# Engineering an antibody Fv against a Streptomyces CPCC domain protein

The target was a cysteine-rich CPCC domain-containing protein from Streptomyces, possibly a single domain of the full protein. Its binding site consisted mostly of loops, with a few helical residues, and mixed aromatic rings and prolines with charged side chains.

Target sequence: MGSMEEIDPLKNPNRSNDDEELCRVCGYAAGPFFEGTWPSSAICSCCGWDPQTQPAGLDATRELRGYWIGHGAQWHSPKEQPGNWDLYAQIQDIPELWR

Starting Fv: VH: QITLKESGPTLVKPTQTLTLTCTFSGFPPDDGLKDASWIRQPPGKALEWLASITKKDRKIYNPSLKSRLTVTKDTSKNQVVLTMTNMDPVDTATYYCARHLDRSLGYWGQGTLVTVSS VL: DIQMTQSPSSLSTSVGDRVTITCRASQDTIFEVAWYQQKPGKAPKLLIYDNSRLLSGVASRFSGSGSGTDFTFTISSLQPEDVATYFCQQLSPRSITFGQGTKLEIK

Structure prediction before any mutation:
């Protein structure tokens, strides 16, 4: 559920300018995925989201997440998957703005 | 409310270096300077992006103008500064600074017309 | 480098008409497009970000759509205060690119 600040992004001073350490799609902390408003070269090792070559807006993020979960939430880089990885715990880390 | 204001000379002679300052005001004390850009618009013509600077001091330049541009910031003064060397009459334009909102430019200064003439 | 080709370059139409402006990116892009209104002597004003999201306080007659290479800006019912030049914009990893603008006038 978005906040009042999500409805008016100009009133959210952190929305567009802080580095983004958490993947917008899956919540994995492998950032920065954005250095301020500019996409970084990082590719999420969990869901495979690449902010330089894939859409990064809210609708696109939700679509990519649905596709990723619907295909079993497979790790893009399986060797980096933690032991006892818990999808439901990780989804709680998705930033509220991107849910 | 966040506001931006461009300041600097309005008349520059050919070959001189232009220095423009963008002063940010009205944002929360802990917000600091974030991502900002310089854009110009020749009279009656399209907008042209010049340079950007990020919160962490990464600088990105329009490749066609990169050799003539320097962008810096002074966080203590809430300022972003553009320097453009070897000015020519074709560089006559209104110069804007803007603060980013996501991948767009949410806040714009009023602009300053810079005329390059003998 | 991504070029944004905007059309038409100018448009004259009547109050109440539907206005459509398009931008085409030179590459198949997945970046978001923004749309700006600029009135004479003023700085551009952001209306739409992320292809279709209206900024708070922007009239609901404005809308945006598109993906990939083709993006559209629409005014559903033109009003006298909408006389302006409209620009699209994209941010790619190494540059910001604007369309050349569409000058909108009322007959």
């Amino acid at each position: 559920m978005g906040s009042m600040e999500e409805i008016d992004p100009l009133k959210n001073p952190n929305r567009s300018n802080d580095d983004e350490e958490l993947c917008r799609v899956c919540g994995y902390a492998a950032g920065p995925f954005f250095e301020g408003t500019w996409p970084s070269s990082a590719i999420c090792s969990c869901c495979g989201w690449d902010p330089q070559t894939q859409p990064a807006g809210l609708d696109a993020t939700r679509e990519l997440r649905g596709y990723w979960i619907g295909h079993g939430a497979q790790w893009h880089s399986p060797k980096e998957q933690p032991g006892n990885w818990d999808l439901y715990a990780q989804i709680q880390d998705i930033p509220e703005l991107w849910r | 409310q966040i506001t931006l204001k461009e300041s600097g000379p309005t008349l520059v002679k050919p070959t001189q270096t232009l220095t423009l300052t963008c002063t940010f005001s009205g944002f929360p004390p802990d917000d600091g300077l974030k991502d900002a850009s310089w854009i110009r618009q020749p009279p009656g013509k399209a907008l042209e992006w010049l340079a950007s600077i990020t919160k962490k001091d990464r600088k990105i330049y329009n490749p066609s103008l990169k050799s003539r541009l320097t962008v810096t910031k002074d966080t203590s003064k809430n300022q972003v500064v553009l320097t453009m060397t070897n000015m020519d009459p074709v560089d006559t334009a209104t110069y804007y600074c803007a603060r980013h909102l996501d991948r767009s430019l949410g806040y714009w200064g009023q602009g300053t017309l810079v005329t390059v003439s003998s | 480098d991504i070029q944004m080709t905007q059309s038409p370059s100018s448009l004259s139409t009547s109050v109440g008409d539907r206005v459509t402006i398009t931008c085409r990116a030179s590459q198949d892009t997945i970046f978001e497009v923004a749309w700006y209104q600029q009135k004479p002597g003023k700085a551009p004003k952001l209306l739409i970000y992320d292809n279709s999201r209206l900024l708070s306080g922007v009239a609901s007659r404005f809308s945006g759509s598109g993906s990939g290479t083709d993006f559209t800006f629409t005014i559903s019912s033109l009003q006298p205060e909408d006389v302006a030049t409209y620009f699209c914009q994209q941010l790619s990893p190494r540059s910001i690119t604007f369309g050349q603008g569409t000058k909108l006038e009322i007959k």

All structures and effects on binding described here were computed, not measured in experiments. Binder residues carry the prefix HC (heavy chain) or LC (light chain), and unprefixed residues belong to the target. Numbering is sequential along each chain.

In the starting model, HC S52, HC I60, HC H100, LC L91 and LC I96 surrounded target W38, while HC D35 and HC H100 hydrogen-bonded to T37. Heavy-chain salt bridges reached R15, D18, D19 and E35, and the light chain lay along the stretch from Q52 to D59. Each variant was compared with the working design, the best obtained up to that point.

## The rim and the T37–W38 loop

The framework replacement LC Y49Q was predicted to be neutral and was not kept. The tyrosine had only grazed R15, and the glutamine found no consistent partner. The pose shifted, with gains and losses around T37, W38 and P39 that may have offset one another.

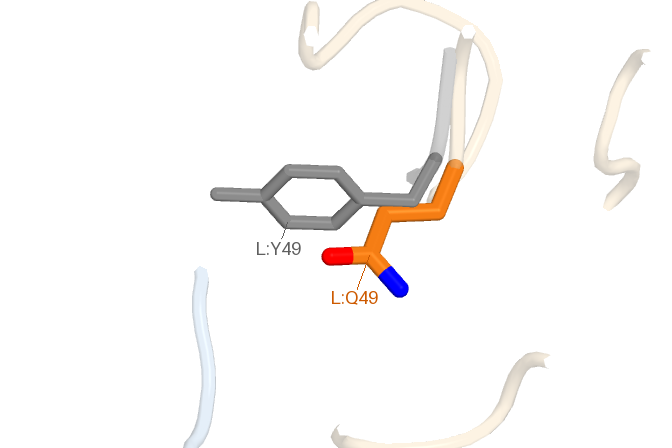
LC Y49Q, with the old binder overlaid on the new pose, the old side chain gray and the new one orange; target residues, otherwise blue, are too distant to be drawn. The close-ups each come from a single predicted structure, whose polar contacts are dashed; only those that persist from model to model count as bonds in the text.

Combining HC D35Q/T54Y/K56R with LC S56R decreased predicted affinity. HC D35 had hydrogen-bonded to T37 and HC K56 had formed a salt bridge with D19, whereas the other two residues made only marginal contact. The variant could not be placed reliably on the target. Disturbing those polar contacts was a plausible cause, but no single replacement could be blamed.

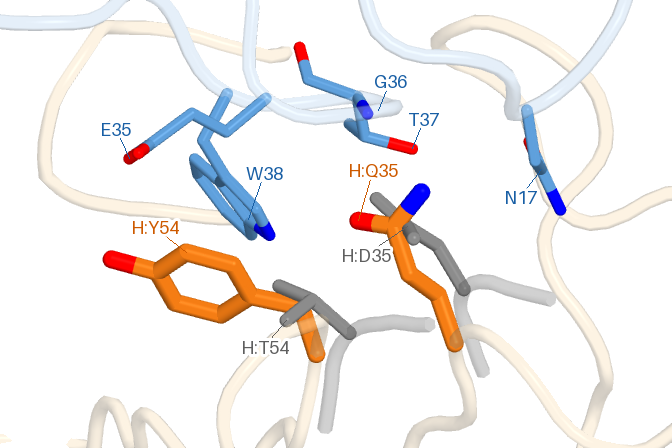
HC D35Q/T54Y with target N17, E35, G36, T37 and W38.

HC R99K, in CDR-H3, was predicted to be harmless but offered no gain, so arginine stayed. Both side chains were positively charged and only brushed N17, consistent with a minor role at the interface.

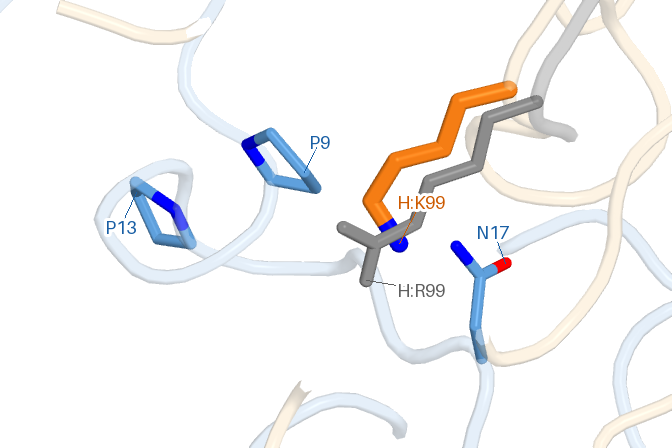
HC R99K with target P9, P13 and N17.

In CDR-H2, HC S52F was predicted to be strongly deleterious. The small serine had rested against W38, and with phenylalanine no dependable pose emerged. Although aromatic rings often pair well with tryptophan, this position probably lacked room for one.

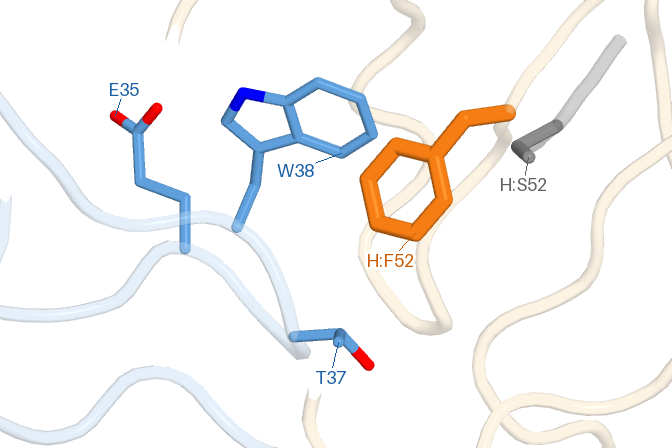
HC S52F with target E35, T37 and W38.

With HC S52R, predicted affinity also decreased sharply. The serine's contact with W38 again gave way to an uncertain pose. Arginine and phenylalanine differ greatly in polarity but are both large, which suggested that size was the problem.

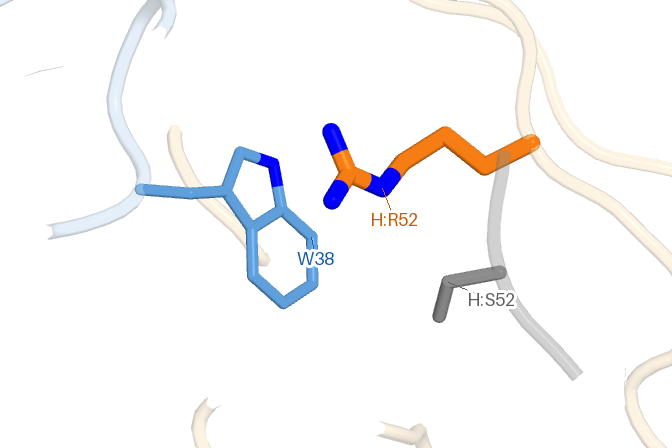
HC S52R with target W38.

HC I60F, also in CDR-H2, increased predicted affinity and entered the working design. Phenylalanine lay against W38 as isoleucine had, perhaps offering the indole a better-matched surface. Contacts also appeared farther away: HC I2 met L10, LC L55 met N12, and the backbone of LC S56 hydrogen-bonded to N12. The same ring thus had opposite effects at two positions facing one tryptophan.

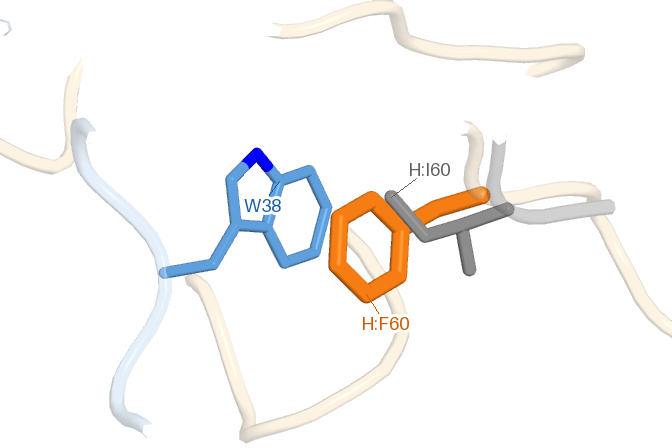
HC I60F with target W38.

A variant joining HC D35T/S52V/R103Y to LC P93L was predicted to be very harmful. The original residues had held the central loop from several sides: HC D35 at G36 and T37, HC S52 at W38, HC R103 at F34 and P39, and LC P93 at P39. No reliable complex was obtained, and the four effects could not be separated.

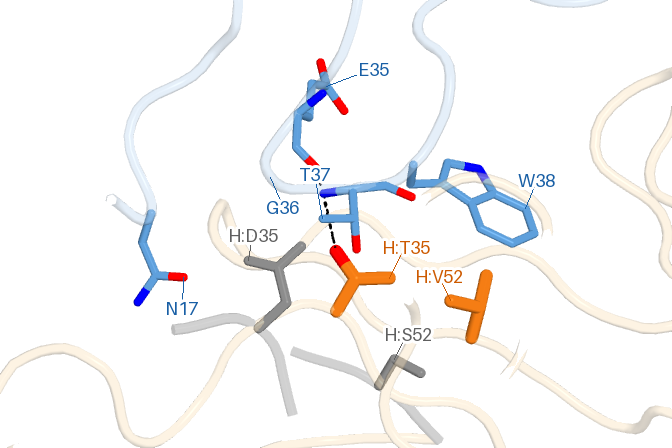
HC D35T/S52V with target N17, E35, G36, T37 and W38.

## The target's N-terminal segment and neighboring loops

HC Y107L, at the end of CDR-H3, was predicted to be beneficial and was carried forward. Leucine preserved the tyrosine's packing against P9 but gave up its hydrogen bond to D8. Packing of HC L101 against P9 and HC D102 against R15 also disappeared. An aliphatic side chain suits a proline ring, but these contact changes did not explain the gain.

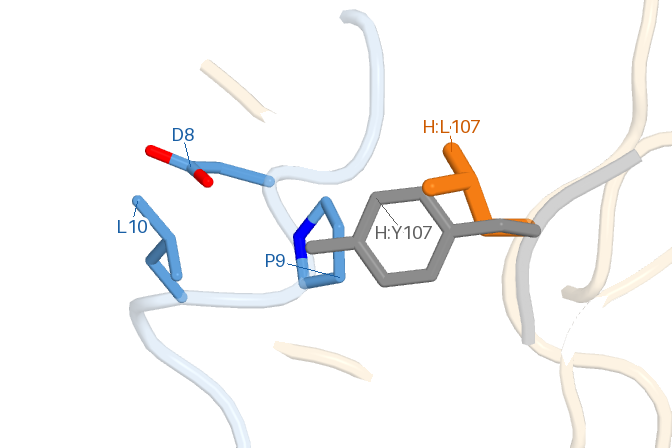
HC Y107L with target D8, P9 and L10.

Predicted affinity decreased with LC S56L in CDR-L2, and the variant was set aside. The backbone hydrogen bond to N12 persisted, and leucine added packing against K11. The contacts therefore gave no clear reason for the decrease.

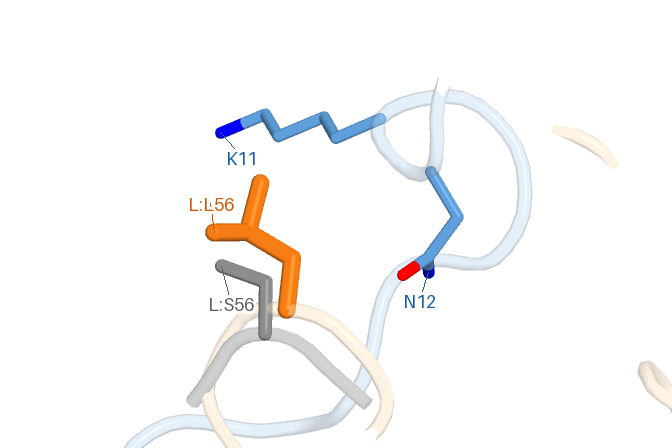
LC S56L with target K11 and N12.

The CDR-L1 replacement LC F31L was predicted to be deleterious. Phenylalanine had lain along T53, Q54 and P55, whereas leucine contacted F34, P39 and A56, forming a backbone hydrogen bond with the last. The pose shifted, and HC D35 lost its packing against G36 and T37. The flat ring may have helped keep the Fv in register.

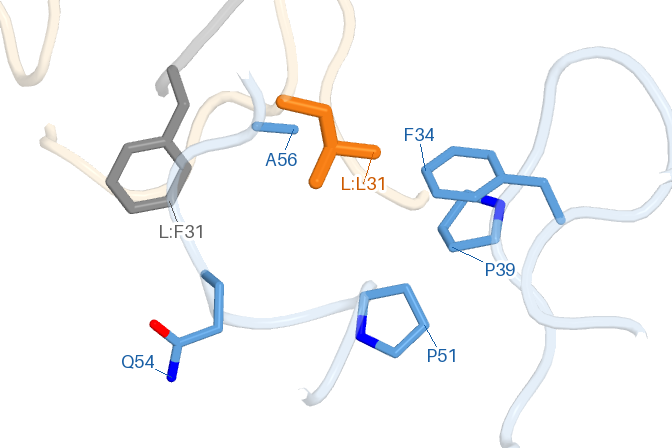
LC F31L, with the old binder overlaid on the new pose, and target F34, P39, P51, Q54 and A56.

HC L101Y together with LC S56L/S92G/I96V increased predicted affinity, and all four replacements joined the working design. HC L101 had scarcely reached N12, but the tyrosine packed against N12 and P13 and hydrogen-bonded to the P13 backbone. LC L56 kept the backbone bond to N12, LC G92 remained marginal to W38, and the shorter LC V96 largely withdrew from it.

Elsewhere, HC D35 gained a hydrogen bond to W38, HC D102 packed against R15 and HC R103 against F34, while LC P93 left P39 and Q52. The tyrosine was an attractive explanation, since it offers both a ring and a hydroxyl, but it was never tested alone. Notably, the set included LC S56L, which by itself had been predicted to be harmful.

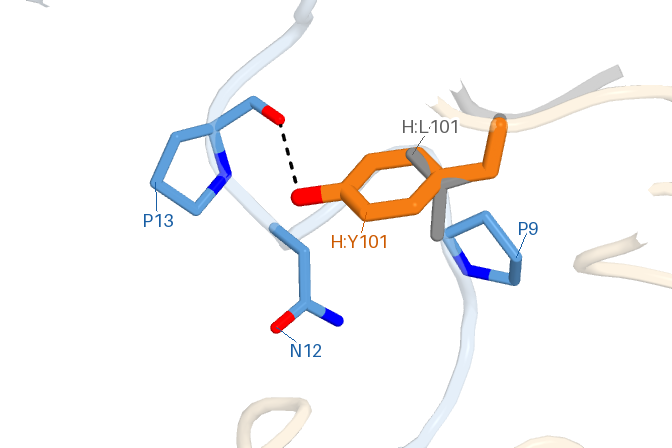
HC L101Y with target P9, N12 and P13.

## CDR-H3 and the light-chain face

HC R103Q decreased predicted affinity. Glutamine still touched F34 but lacked the arginine's hydrogen bond to the T37 backbone. The bond from HC D35 to W38 and the salt bridge from LC D50 to R15 were also lost. Arginine's longer reach and guanidinium group probably helped secure this CDR-H3 position to the central loop.

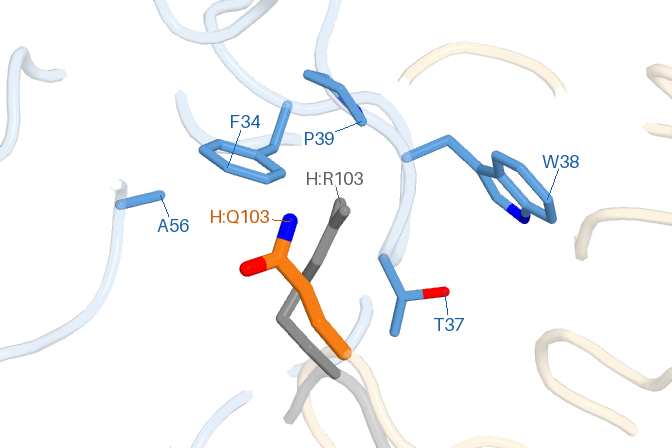
HC R103Q with target F34, T37, W38, P39 and A56.

Tested again in the updated working design, LC F31L was predicted to be strongly harmful. Phenylalanine had contacted Q52 and Q54, and leucine once more turned to F34 and P39. HC D35 and HC H100 lost contacts with W38, LC E32 lost its hydrogen bond to A56, and HC R103 gained a salt bridge to E20 while approaching the like-charged R24. In both backgrounds, this seemingly modest replacement altered contacts well beyond its own position.

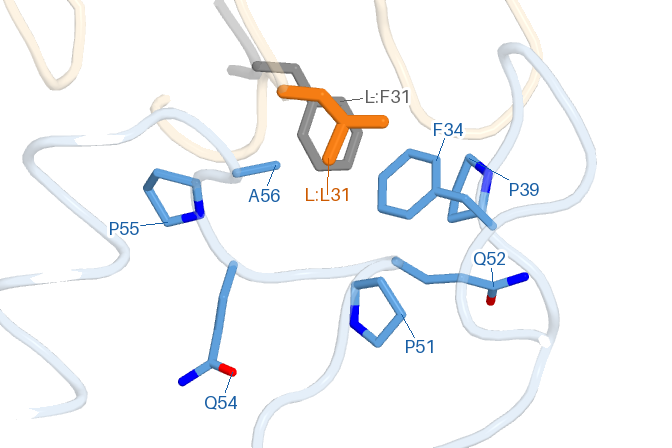
LC F31L with target F34, P39, P51, Q52, Q54, P55 and A56.

LC D50Y, in CDR-L2, produced a large decrease in predicted affinity. Aspartate had formed a salt bridge with R15, packed against G57 and hydrogen-bonded to the L58 backbone. Tyrosine instead lay against L97 and W98, and the heavy chain lost contacts with W38. A compact carboxylate apparently linked two segments of the target in a way the bulky neutral ring could not.

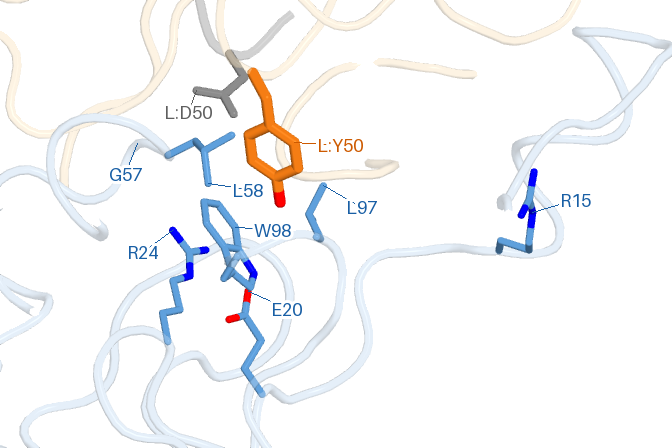
LC D50Y with target R15, E20, R24, G57, L58, L97 and W98.

Predicted affinity was essentially unchanged by LC R94W in CDR-L3, and arginine was retained. The arginine had only skimmed W38, and tryptophan did little more at W38 and Q52. Other contacts were both gained and lost, including loss of the bond from HC R103 to T37, so that bond alone seemed not to be decisive.

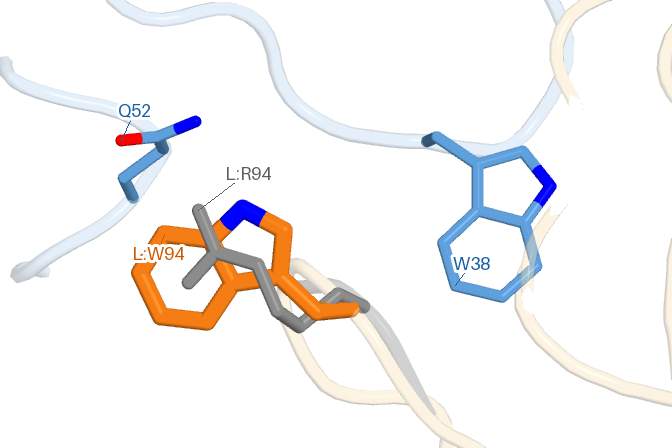
LC R94W with target W38 and Q52.

In CDR-L1, LC T29L was predicted to be harmful. Leucine turned a glancing contact with T53 into packing, but HC D35 lost its hydrogen bond to W38, and LC D50 no longer packed against R15 and G57. These distant losses may have outweighed the local gain.

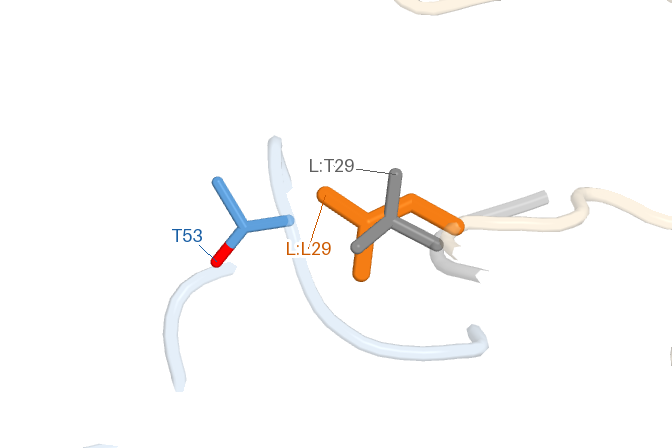
LC T29L with target T53.

HC Y101L combined with LC F31Y/L56S/R94N, a set containing two reversions, decreased predicted affinity. HC L101 contacted P9 in place of N12 and P13, and LC Y31 made no lasting contact where phenylalanine had met Q52 and Q54. LC S56 kept the backbone bond to N12, and LC N94 stayed marginal to W38. The contacts pointed toward HC Y101L and LC F31Y, although neither was isolated.

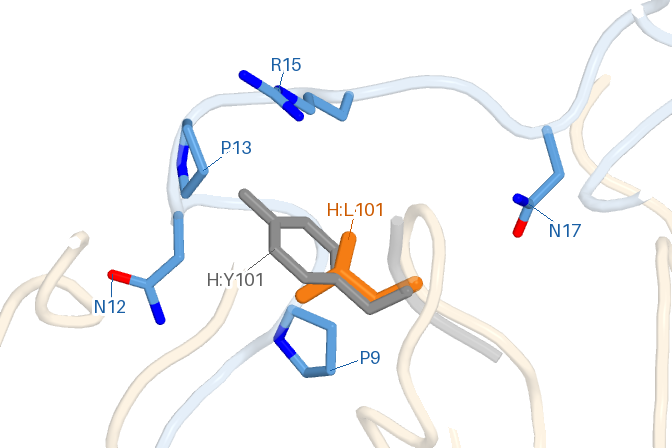
HC Y101L with target P9, N12, P13, R15 and N17.

## The assembled interface

The best design carried HC I60F/L101Y/Y107L and LC S56L/S92G/I96V. Its predicted affinity was far higher than that of the starting Fv, although the interface was modelled with only moderate confidence.

Final Fv: VH: QITLKESGPTLVKPTQTLTLTCTFSGFPPDDGLKDASWIRQPPGKALEWLASITKKDRKFYNPSLKSRLTVTKDTSKNQVVLTMTNMDPVDTATYYCARHYDRSLGLWGQGTLVTVSS VL: DIQMTQSPSSLSTSVGDRVTITCRASQDTIFEVAWYQQKPGKAPKLLIYDNSRLLLGVASRFSGSGSGTDFTFTISSLQPEDVATYFCQQLGPRSVTFGQGTKLEIK

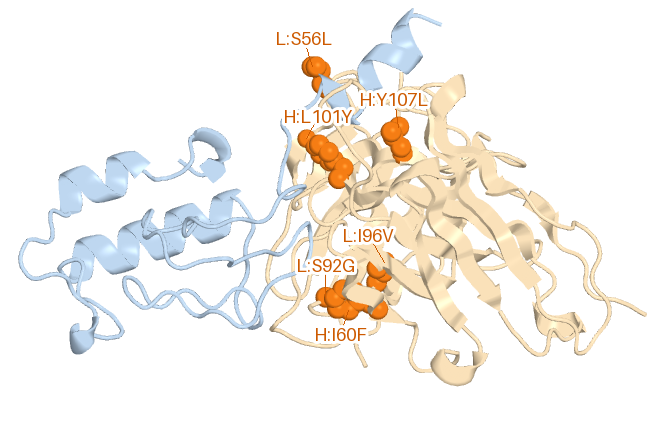
The final complex, with the target pale blue, the binder pale orange and side chains that differ from the start as orange spheres.

The predictions favored a binder built around target T37 and W38, with hydrogen bonding from HC D35 and HC H100, a small side chain at HC 52, an aromatic ring at HC 60 and arginine at HC 103. Along the target's N-terminal segment, they favored leucine at HC 107 against P9 and, as part of a combination, tyrosine at HC 101 against N12 and P13. On the light chain, they favored phenylalanine at LC 31 beside Q52 and Q54, and aspartate at LC 50 between R15 and the L58 backbone.

They argued against bulk at HC 52, leucine at LC 29 or LC 31, tyrosine at LC 50 and glutamine at HC 103. Single replacements at the lightly engaged HC 99, LC 49 and LC 94 made little difference. Added packing was not enough to raise predicted affinity, particularly when the contacts holding T37, W38 and R15 loosened in exchange.